We start with a 93-residue minibinder that lays its third and fourth helices against a largely helical face of our target, a UBC core domain-containing protein from Boletales. Every structure and outcome here is a computed prediction, with no laboratory measurement behind it.

Here is the target: MVDPSSVCDASSLNPTTRVALSFEYASLRYNKHCPSGMYITPTPDSVLVWDGVLFVHKGYYAGSVLKFTITFPDKYPDMPPTVRFLTDVFHPLVETRTGLLNLMARFRPWRSTEHRVHDILHFTKALFKVAVLDRINELDVVNKEAFK

And here is the starting binder: GWEEFVRAFLKALSGDVDDEDILKEILSNLRRLGITNVTKKELREILKVIKTFFKDEFAEAAAEDDDEDEDEIAFKLAKEFVKIMVDVLLEAQ

The two are predicted to dock like this:
């Protein structure tokens, strides 16, 4: 059970990070930068953890409903968030035991003034397209069984 | 008033966020709104972050509608952005 006094403790977070997260969410919610078929909402537990759902309509994963979280570091946007799939995903860039997506396959390096959450979301959605799967670099693979 | 606040905010986003007169004016408006726990250094950092979002959204809005006056687009966007900033800072206080 989480400590109720720590739930939504956004007041202790650096104001710059709080503002950055609010603008990121507004970009997705109100400025239509969220990829189609993908739905993102902050969790009630923390402003640093967002729930996501992806509906896959085509390709090898067609019909899948993929649940994931985005976890932001305290120093966002200076440091990138992490994406963790909660649904069991058999994919070359997703670590089987943790569900962690290898974002370094795309963001080498993360550039705080250029890269946005919607870039991460578009990358995440694109991973399940056949053309993208066929072009995955072996050096980026974290699940070799799925790569085969 | 409010329009002057939005225009000062827009000047910071369009130009140099280090302009002391502009920072002082924005900070004064924040304090008038009851936001008293934000330092000038923190405000500068906040405006730098907001500026990166503003550039992206302004470029997209200007490209999408070539008939609309760019100054009107910028002011309208700045007005939306100042509301978001103020709401976040009030909630944190």
């Amino acid at each position: 059970m989480v400590d109720p006094s720590s739930v939504c403790d956004a007041s202790s977070l650096n104001p710059t990070t709080r503002v950055a997260l609010s603008f990121e969410y507004a970009s997705l919610r109100y400025n239509k930068h969220c990829p189609s078929g993908m739905y993102i909402t902050p969790t009630p537990d923390s402003v640093l953890v967002w729930d996501g759902v992806l509906f896959v309509h085509k390709g090898y994963y067609a019909g899948s409903v993929l649940k994931f979280t985005i976890t932001f570091p305290d120093k966002y946007p200076d440091m990138p968030p992490t994406v963790r799939f909660l649904t069991d995903v058999f994919h070359p860039l997703v670590e089987t035991r943790t569900g962690l997506l290898n974002l370094m396959a795309r963001f080498r390096p993360w550039r705080s003034t250029e890269h946005r959450v919607h870039d991460i979301l578009h990358f995440t959605k694109a991973l399940f397209k056949v053309a993208v799967l066929d072009r995955i670099n072996e050096l980026d693979v974290v699940n070799k069984e799925a790569f085969k | 008033g409010w329009e002057e606040f939005v225009r000062a905010f827009l000047k910071a986003l369009s130009g140099d966020v280090d302009d002391e007169d502009i920072l002082k004016e924005i900070l004064s408006n924040l304090r008038r709104l009851g936001i008293t726990n934000v330092t000038k250094k923190e405000l500068r950092e906040i405006l730098k972050v907001i500026k990166t979002f503003f550039k992206d959204e302004f470029a997209e809005a200007a490209a999408e509608d070539d008939d609309e006056d760019e100054d009107e687009i910028a002011f309208k966007l700045a007005k939306e952005f100042v509301k978001i900033m103020v709401d976040v800072l009030l909630e944190a206080q």

The binder's Ile46, Val49 and Ile50 cover a patch formed by target Pro15, Thr16, Val19, Ala20 and Phe23. Binder Phe53, Phe81 and Ile84 gather around that same Phe23, while binder Val88 and Ala92 rest against target Arg18. Along the polar edge, binder Thr52 and Asp56 hold target Arg116, and binder Glu57 and Glu60 hydrogen-bond to target His33. Each step makes replacements in the best binder so far, the incumbent.

Where p.Phe53Leu + p.Glu57Asp + p.Phe81Lys is made, the binder's predicted affinity slips. Both phenylalanines normally touch target Phe23, and the glutamate reaches target Asn31 and His33. The variant has no reliable placement. Losing the aromatic rings may be the trouble, but we cannot separate the three replacements.

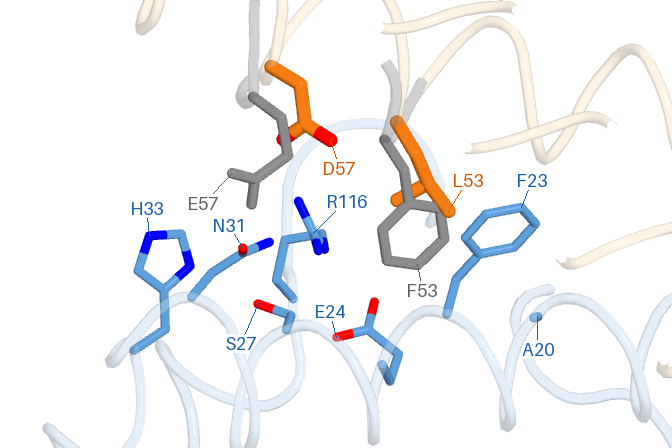
Here are p.Phe53Leu and p.Glu57Asp near target Phe23, Glu24, His33 and Arg116, with old side chains gray, new ones orange and target residues blue. Here and below, any dashes link polar atoms that lie close in one sampled model; the discussion ignores those that don't recur across predictions.

When introduced into the starting binder, p.Val49Lys severely impairs predicted binding. The valine sits against target Thr16 and Ala20, and with lysine no convincing complex emerges. A long, charged chain probably fits poorly where a compact, nonpolar one nestles.

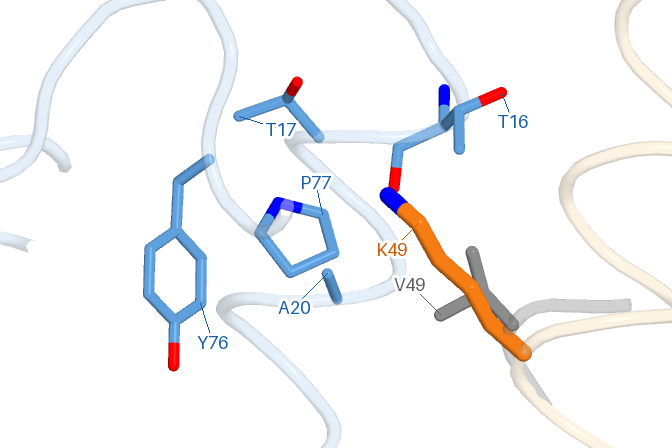
The p.Val49Lys variant is laid onto the earlier pose, beside target Thr16, Ala20, Tyr76 and Pro77.

Taken as a set, p.Ile50Leu + p.Phe53Trp + p.Ile84Phe appears to strongly disfavor modelled binding. All three original side chains meet target Phe23, and the variant's position is uncertain. The replacements are still hydrophobic, so I suspect that shape and bulk matter around this ring.

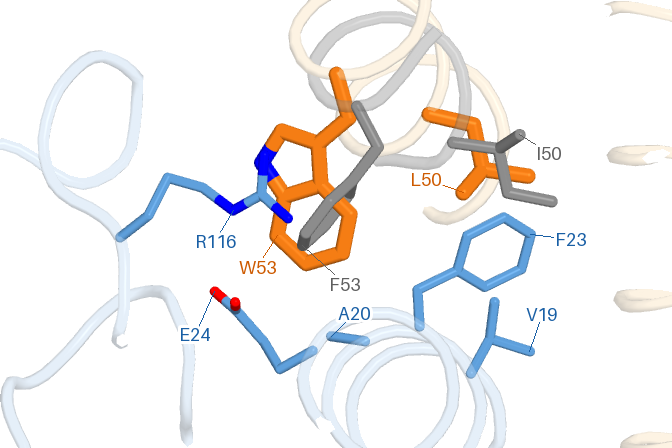
We see p.Phe53Trp and p.Ile50Leu with target Val19, Ala20, Phe23, Glu24 and Arg116.

Where p.Phe81Asp is made, computed affinity falls sharply. A ring that leans on target Phe23 becomes a carboxylate, and the binder can no longer be placed with confidence. Stripping water from a negative charge beside that nonpolar surface is likely costly. The starting design remains the incumbent.

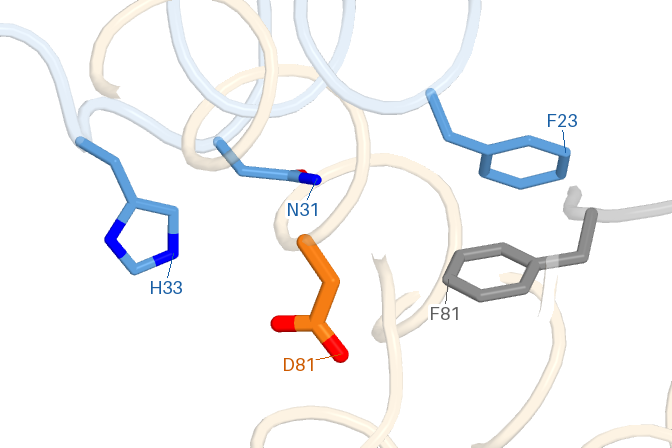
The p.Phe81Asp variant is overlaid on the earlier pose, near target Phe23, Asn31 and His33.

When introduced at the next step, p.Glu45Asn improves predicted binding. The glutamate only grazes target Thr16, whereas asparagine settles against it, and binder Val49 picks up target Pro77. A shorter, neutral side chain may let this edge sit closer. We carry it forward as the new incumbent.

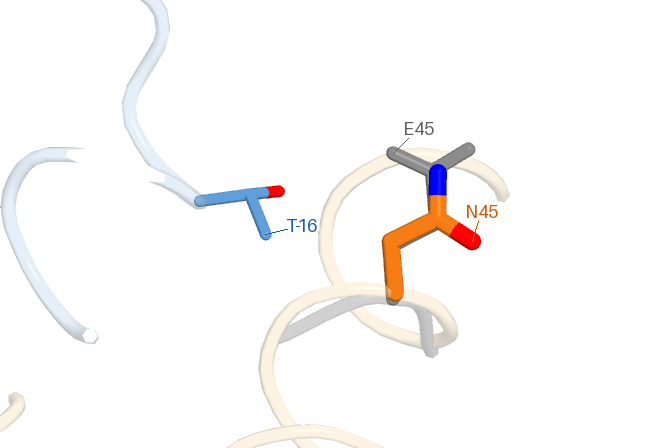
This is p.Glu45Asn beside target Thr16.

Taken on its own, p.Phe53Tyr appears to disfavor binding in the prediction. Tyrosine keeps contact with target Phe23 and Arg116, adds target Ala20, and trades packing against target Glu24 for a hydrogen bond. But binder Asn45 comes away from target Thr16, so perhaps the new bond is paid for with a poorer fit elsewhere.

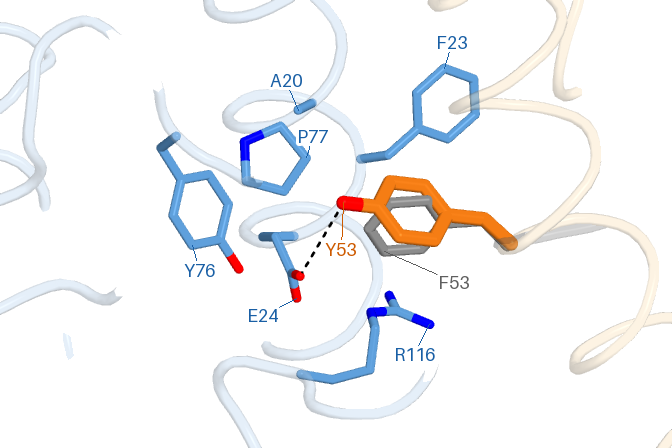
Here p.Phe53Tyr lies among target Ala20, Phe23, Glu24 and Arg116.

Where p.Leu33Glu is made, predicted affinity is essentially preserved. This position is on the binder's second helix, and neither side chain makes lasting contact with the target, which would explain the indifference. The incumbent keeps its leucine.

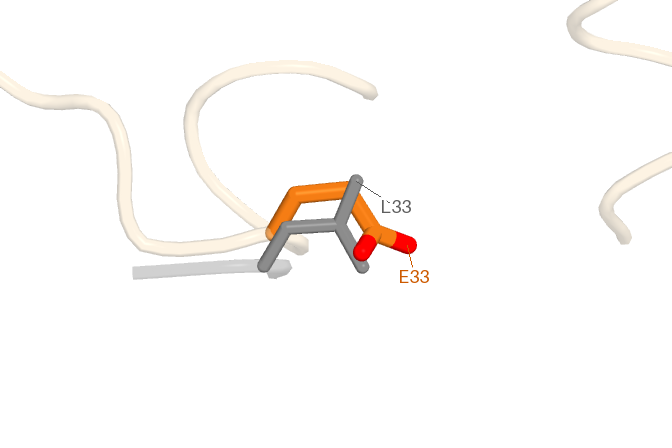
This is p.Leu33Glu, with no target residue near enough to draw.

When introduced into the incumbent, p.Thr52Leu has little effect on computed binding. Both side chains touch target Thr113, while a backbone hydrogen bond with target Arg116 gives way to packing against that arginine. The exchange seems roughly even, and threonine stays.

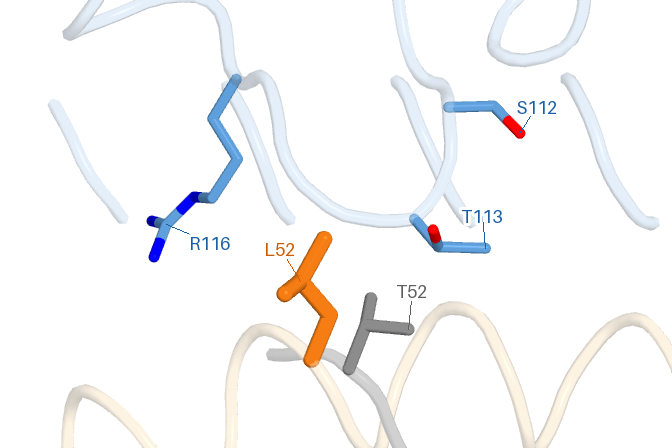
We see p.Thr52Leu beside target Ser112, Thr113 and Arg116.

Taken alone, p.Phe53Gln appears to weigh heavily against predicted binding. The phenyl ring lies against target Phe23, Glu24 and Arg116, and glutamine yields no dependable arrangement. A flexible amide presumably cannot supply the broad, flat surface of a ring.

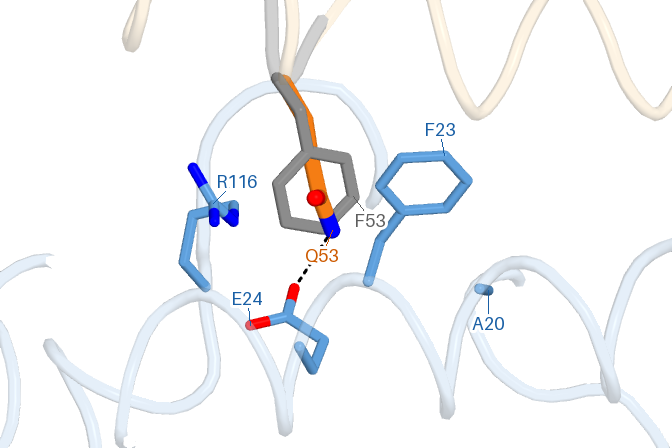
Here is p.Phe53Gln with target Ala20, Phe23, Glu24 and Arg116.

Where p.Val88Thr is made, modelled affinity climbs. Threonine has nearly valine's shape and retains the contacts with target Arg18 and Val19. It also touches and hydrogen-bonds to target Ser22, which binder Ile84 now meets too. The likely benefit is a polar bond added without sacrificing packing. Thr88 joins Asn45 in the incumbent.

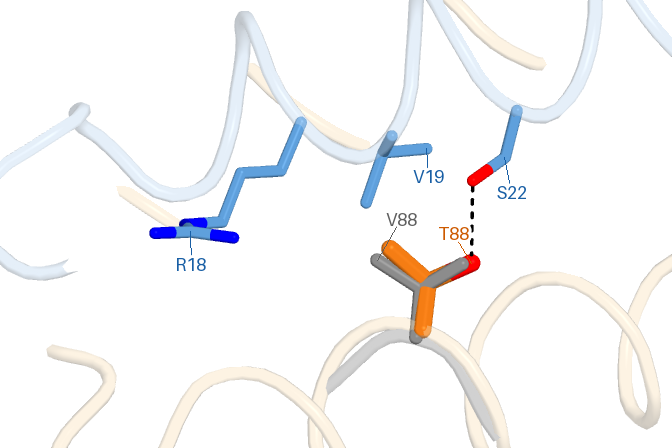
This is p.Val88Thr against target Arg18, Val19 and Ser22.

When introduced together, p.Ile46Phe + p.Asp56Asn + p.Phe81Leu greatly impair predicted binding. In the incumbent, the isoleucine fits against target Pro15, Thr16 and Val19, the aspartate forms a salt bridge with target Arg116, and the phenylalanine meets target Phe23. The variant finds no clear seat. Crowding, lost charge and a missing ring could each contribute.

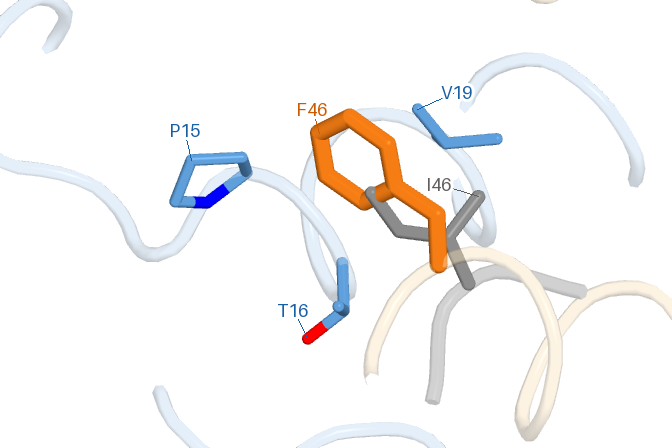
We see p.Ile46Phe beside target Pro15, Thr16 and Val19.

Taken as a group, p.Phe53Tyr + p.Phe81Asn + p.Ala92Met appears to favor computed binding. Tyrosine keeps the old ring's packing and adds a hydrogen bond to target Glu24. Asparagine still touches target Phe23, without the charge of the earlier aspartate, and methionine extends alanine's contact with target Arg18 to target Pro15. Elsewhere, binder Glu91 gains a salt bridge to target Arg18 and binder Val49 regains target Thr16, although binder Glu57 loses its bond to target His33.

Remember that tyrosine alone is a setback in an earlier background. Its value may depend on its neighbors, or the other replacements may outweigh its cost. All three enter the incumbent, with no way to credit just one.

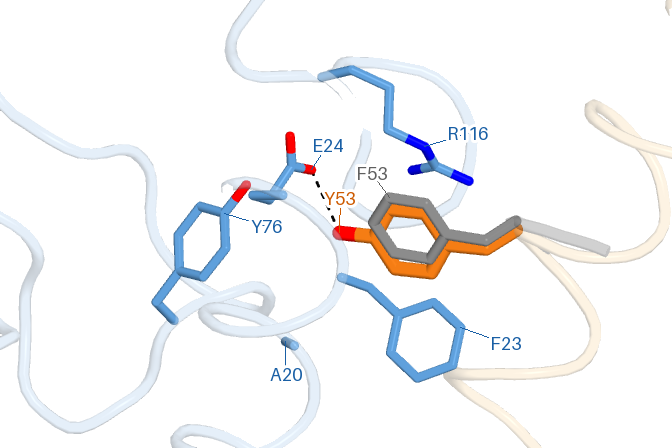
Here p.Phe53Tyr is drawn with target Ala20, Phe23, Glu24, Tyr76 and Arg116.

Where p.Ile46His is made, expected affinity drops steeply. Isoleucine fills the space by target Pro15, Thr16 and Val19, and histidine leaves the binding geometry unresolved. As the earlier set containing phenylalanine also hints, this spot seems to suit a branched aliphatic chain better than a ring.

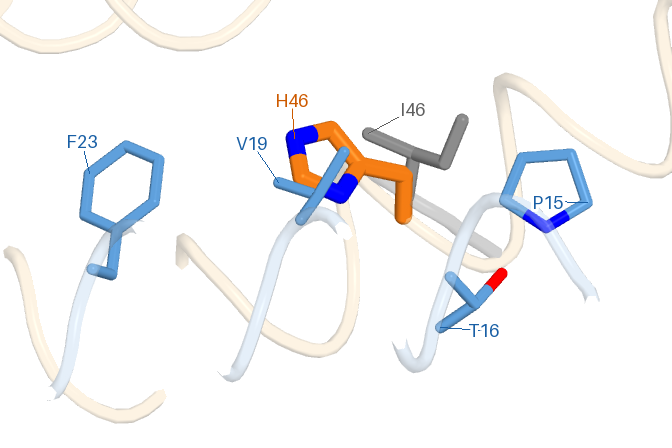
The p.Ile46His variant is laid onto the earlier pose, near target Pro15, Thr16, Val19 and Phe23.

When introduced into this binder, p.Asn45Tyr badly impairs predicted binding. Asparagine rests on target Thr16, while tyrosine gives no trustworthy complex. Since asparagine also outperforms the longer glutamate, I infer that room here is limited.

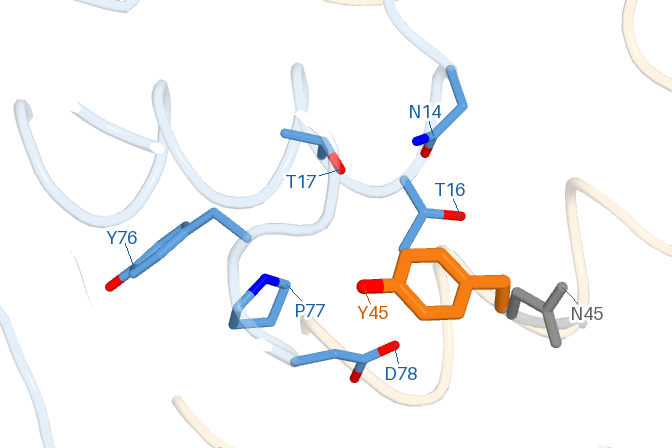
The p.Asn45Tyr variant is overlaid on the earlier pose, beside target Asn14, Thr16, Tyr76 and Pro77.

Taken together, p.Ile50Val + p.Glu80Ala + p.Asn81Lys appear to disfavor modelled binding. Valine keeps isoleucine's contact with target Phe23 but loses target Val19. Binder position 80 has no stable contact either way, and lysine, like asparagine, touches target Phe23. The lost packing is a plausible cause, though the charge changes may matter too.

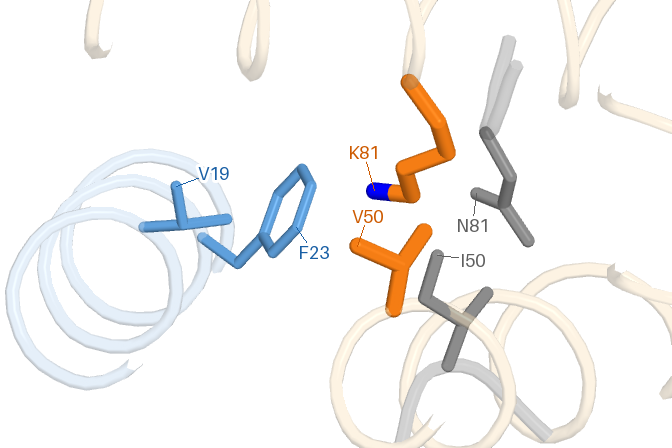
We see p.Ile50Val and p.Asn81Lys with target Val19 and Phe23.

Where p.Thr52Gln + p.Leu89Phe + p.Met92Trp is made, predicted affinity plunges. Glutamine keeps target Thr113 but gives up threonine's hydrogen bonds to target Arg116. Phenylalanine, like leucine, touches target Val19. Tryptophan leaves target Pro15 and spreads over target Ala10, Leu13, Arg18 and Val47, while binder Glu91 loses its salt bridge to that arginine. The new packing apparently cannot repay those losses, and the incumbent stands.

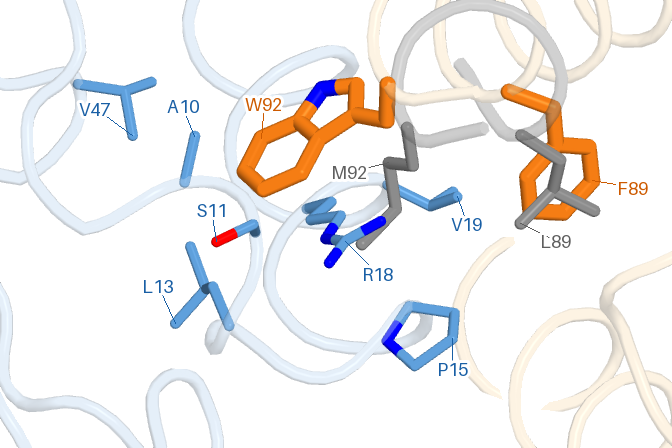
Here are p.Met92Trp and p.Leu89Phe near target Ala10, Leu13, Pro15, Arg18, Val19 and Val47.

Our best design therefore carries p.Glu45Asn + p.Phe53Tyr + p.Phe81Asn + p.Val88Thr + p.Ala92Met. It is predicted to bind far better than the start, with a confidently modelled interface.

Here is its sequence: GWEEFVRAFLKALSGDVDDEDILKEILSNLRRLGITNVTKKELRNILKVIKTYFKDEFAEAAAEDDDEDEDEIAFKLAKENVKIMVDTLLEMQ

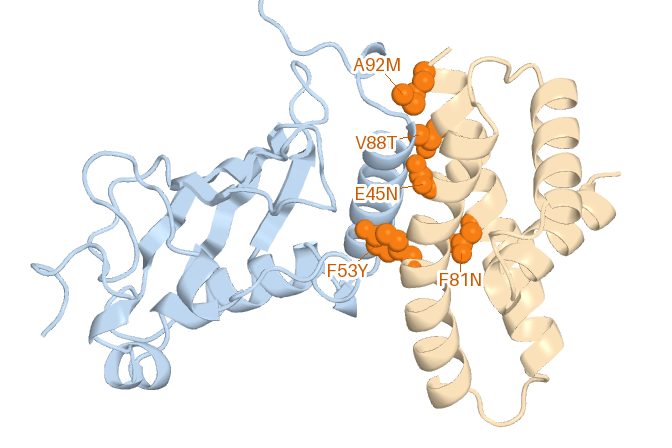
The whole final complex has the target in pale blue and the binder in pale orange, with side chains that differ from the start as orange spheres.

So what does this target want? At the center, the predictions favor branched, nonpolar side chains, the binder's Ile46, Val49, Ile50 and Ile84, fitted along the target helix from Pro15 to Phe23. They favor a six-membered aromatic ring at binder position 53, with tyrosine coming out ahead only in company. Binder position 81 accommodates phenylalanine or, in that same company, neutral asparagine.

Around this center, they favor a compact Asn45 against target Thr16 and a hydrogen-bonding Thr88 at target Ser22. The best model also pairs binder Asp56 and Glu91 with target Arg116 and Arg18, respectively, and lays binder Met92 across target Pro15 and Arg18, though none of these is tested alone. Binder position 52 accepts threonine or leucine.

What the predictions discourage in the binder is lysine at 49, aspartate at 81, glutamine at 53, and rings at 45 or 46. Every set that puts an aromatic ring in place of an aliphatic side chain also fares much worse. On this surface, they reward a close fit, with polar groups added where the existing packing survives.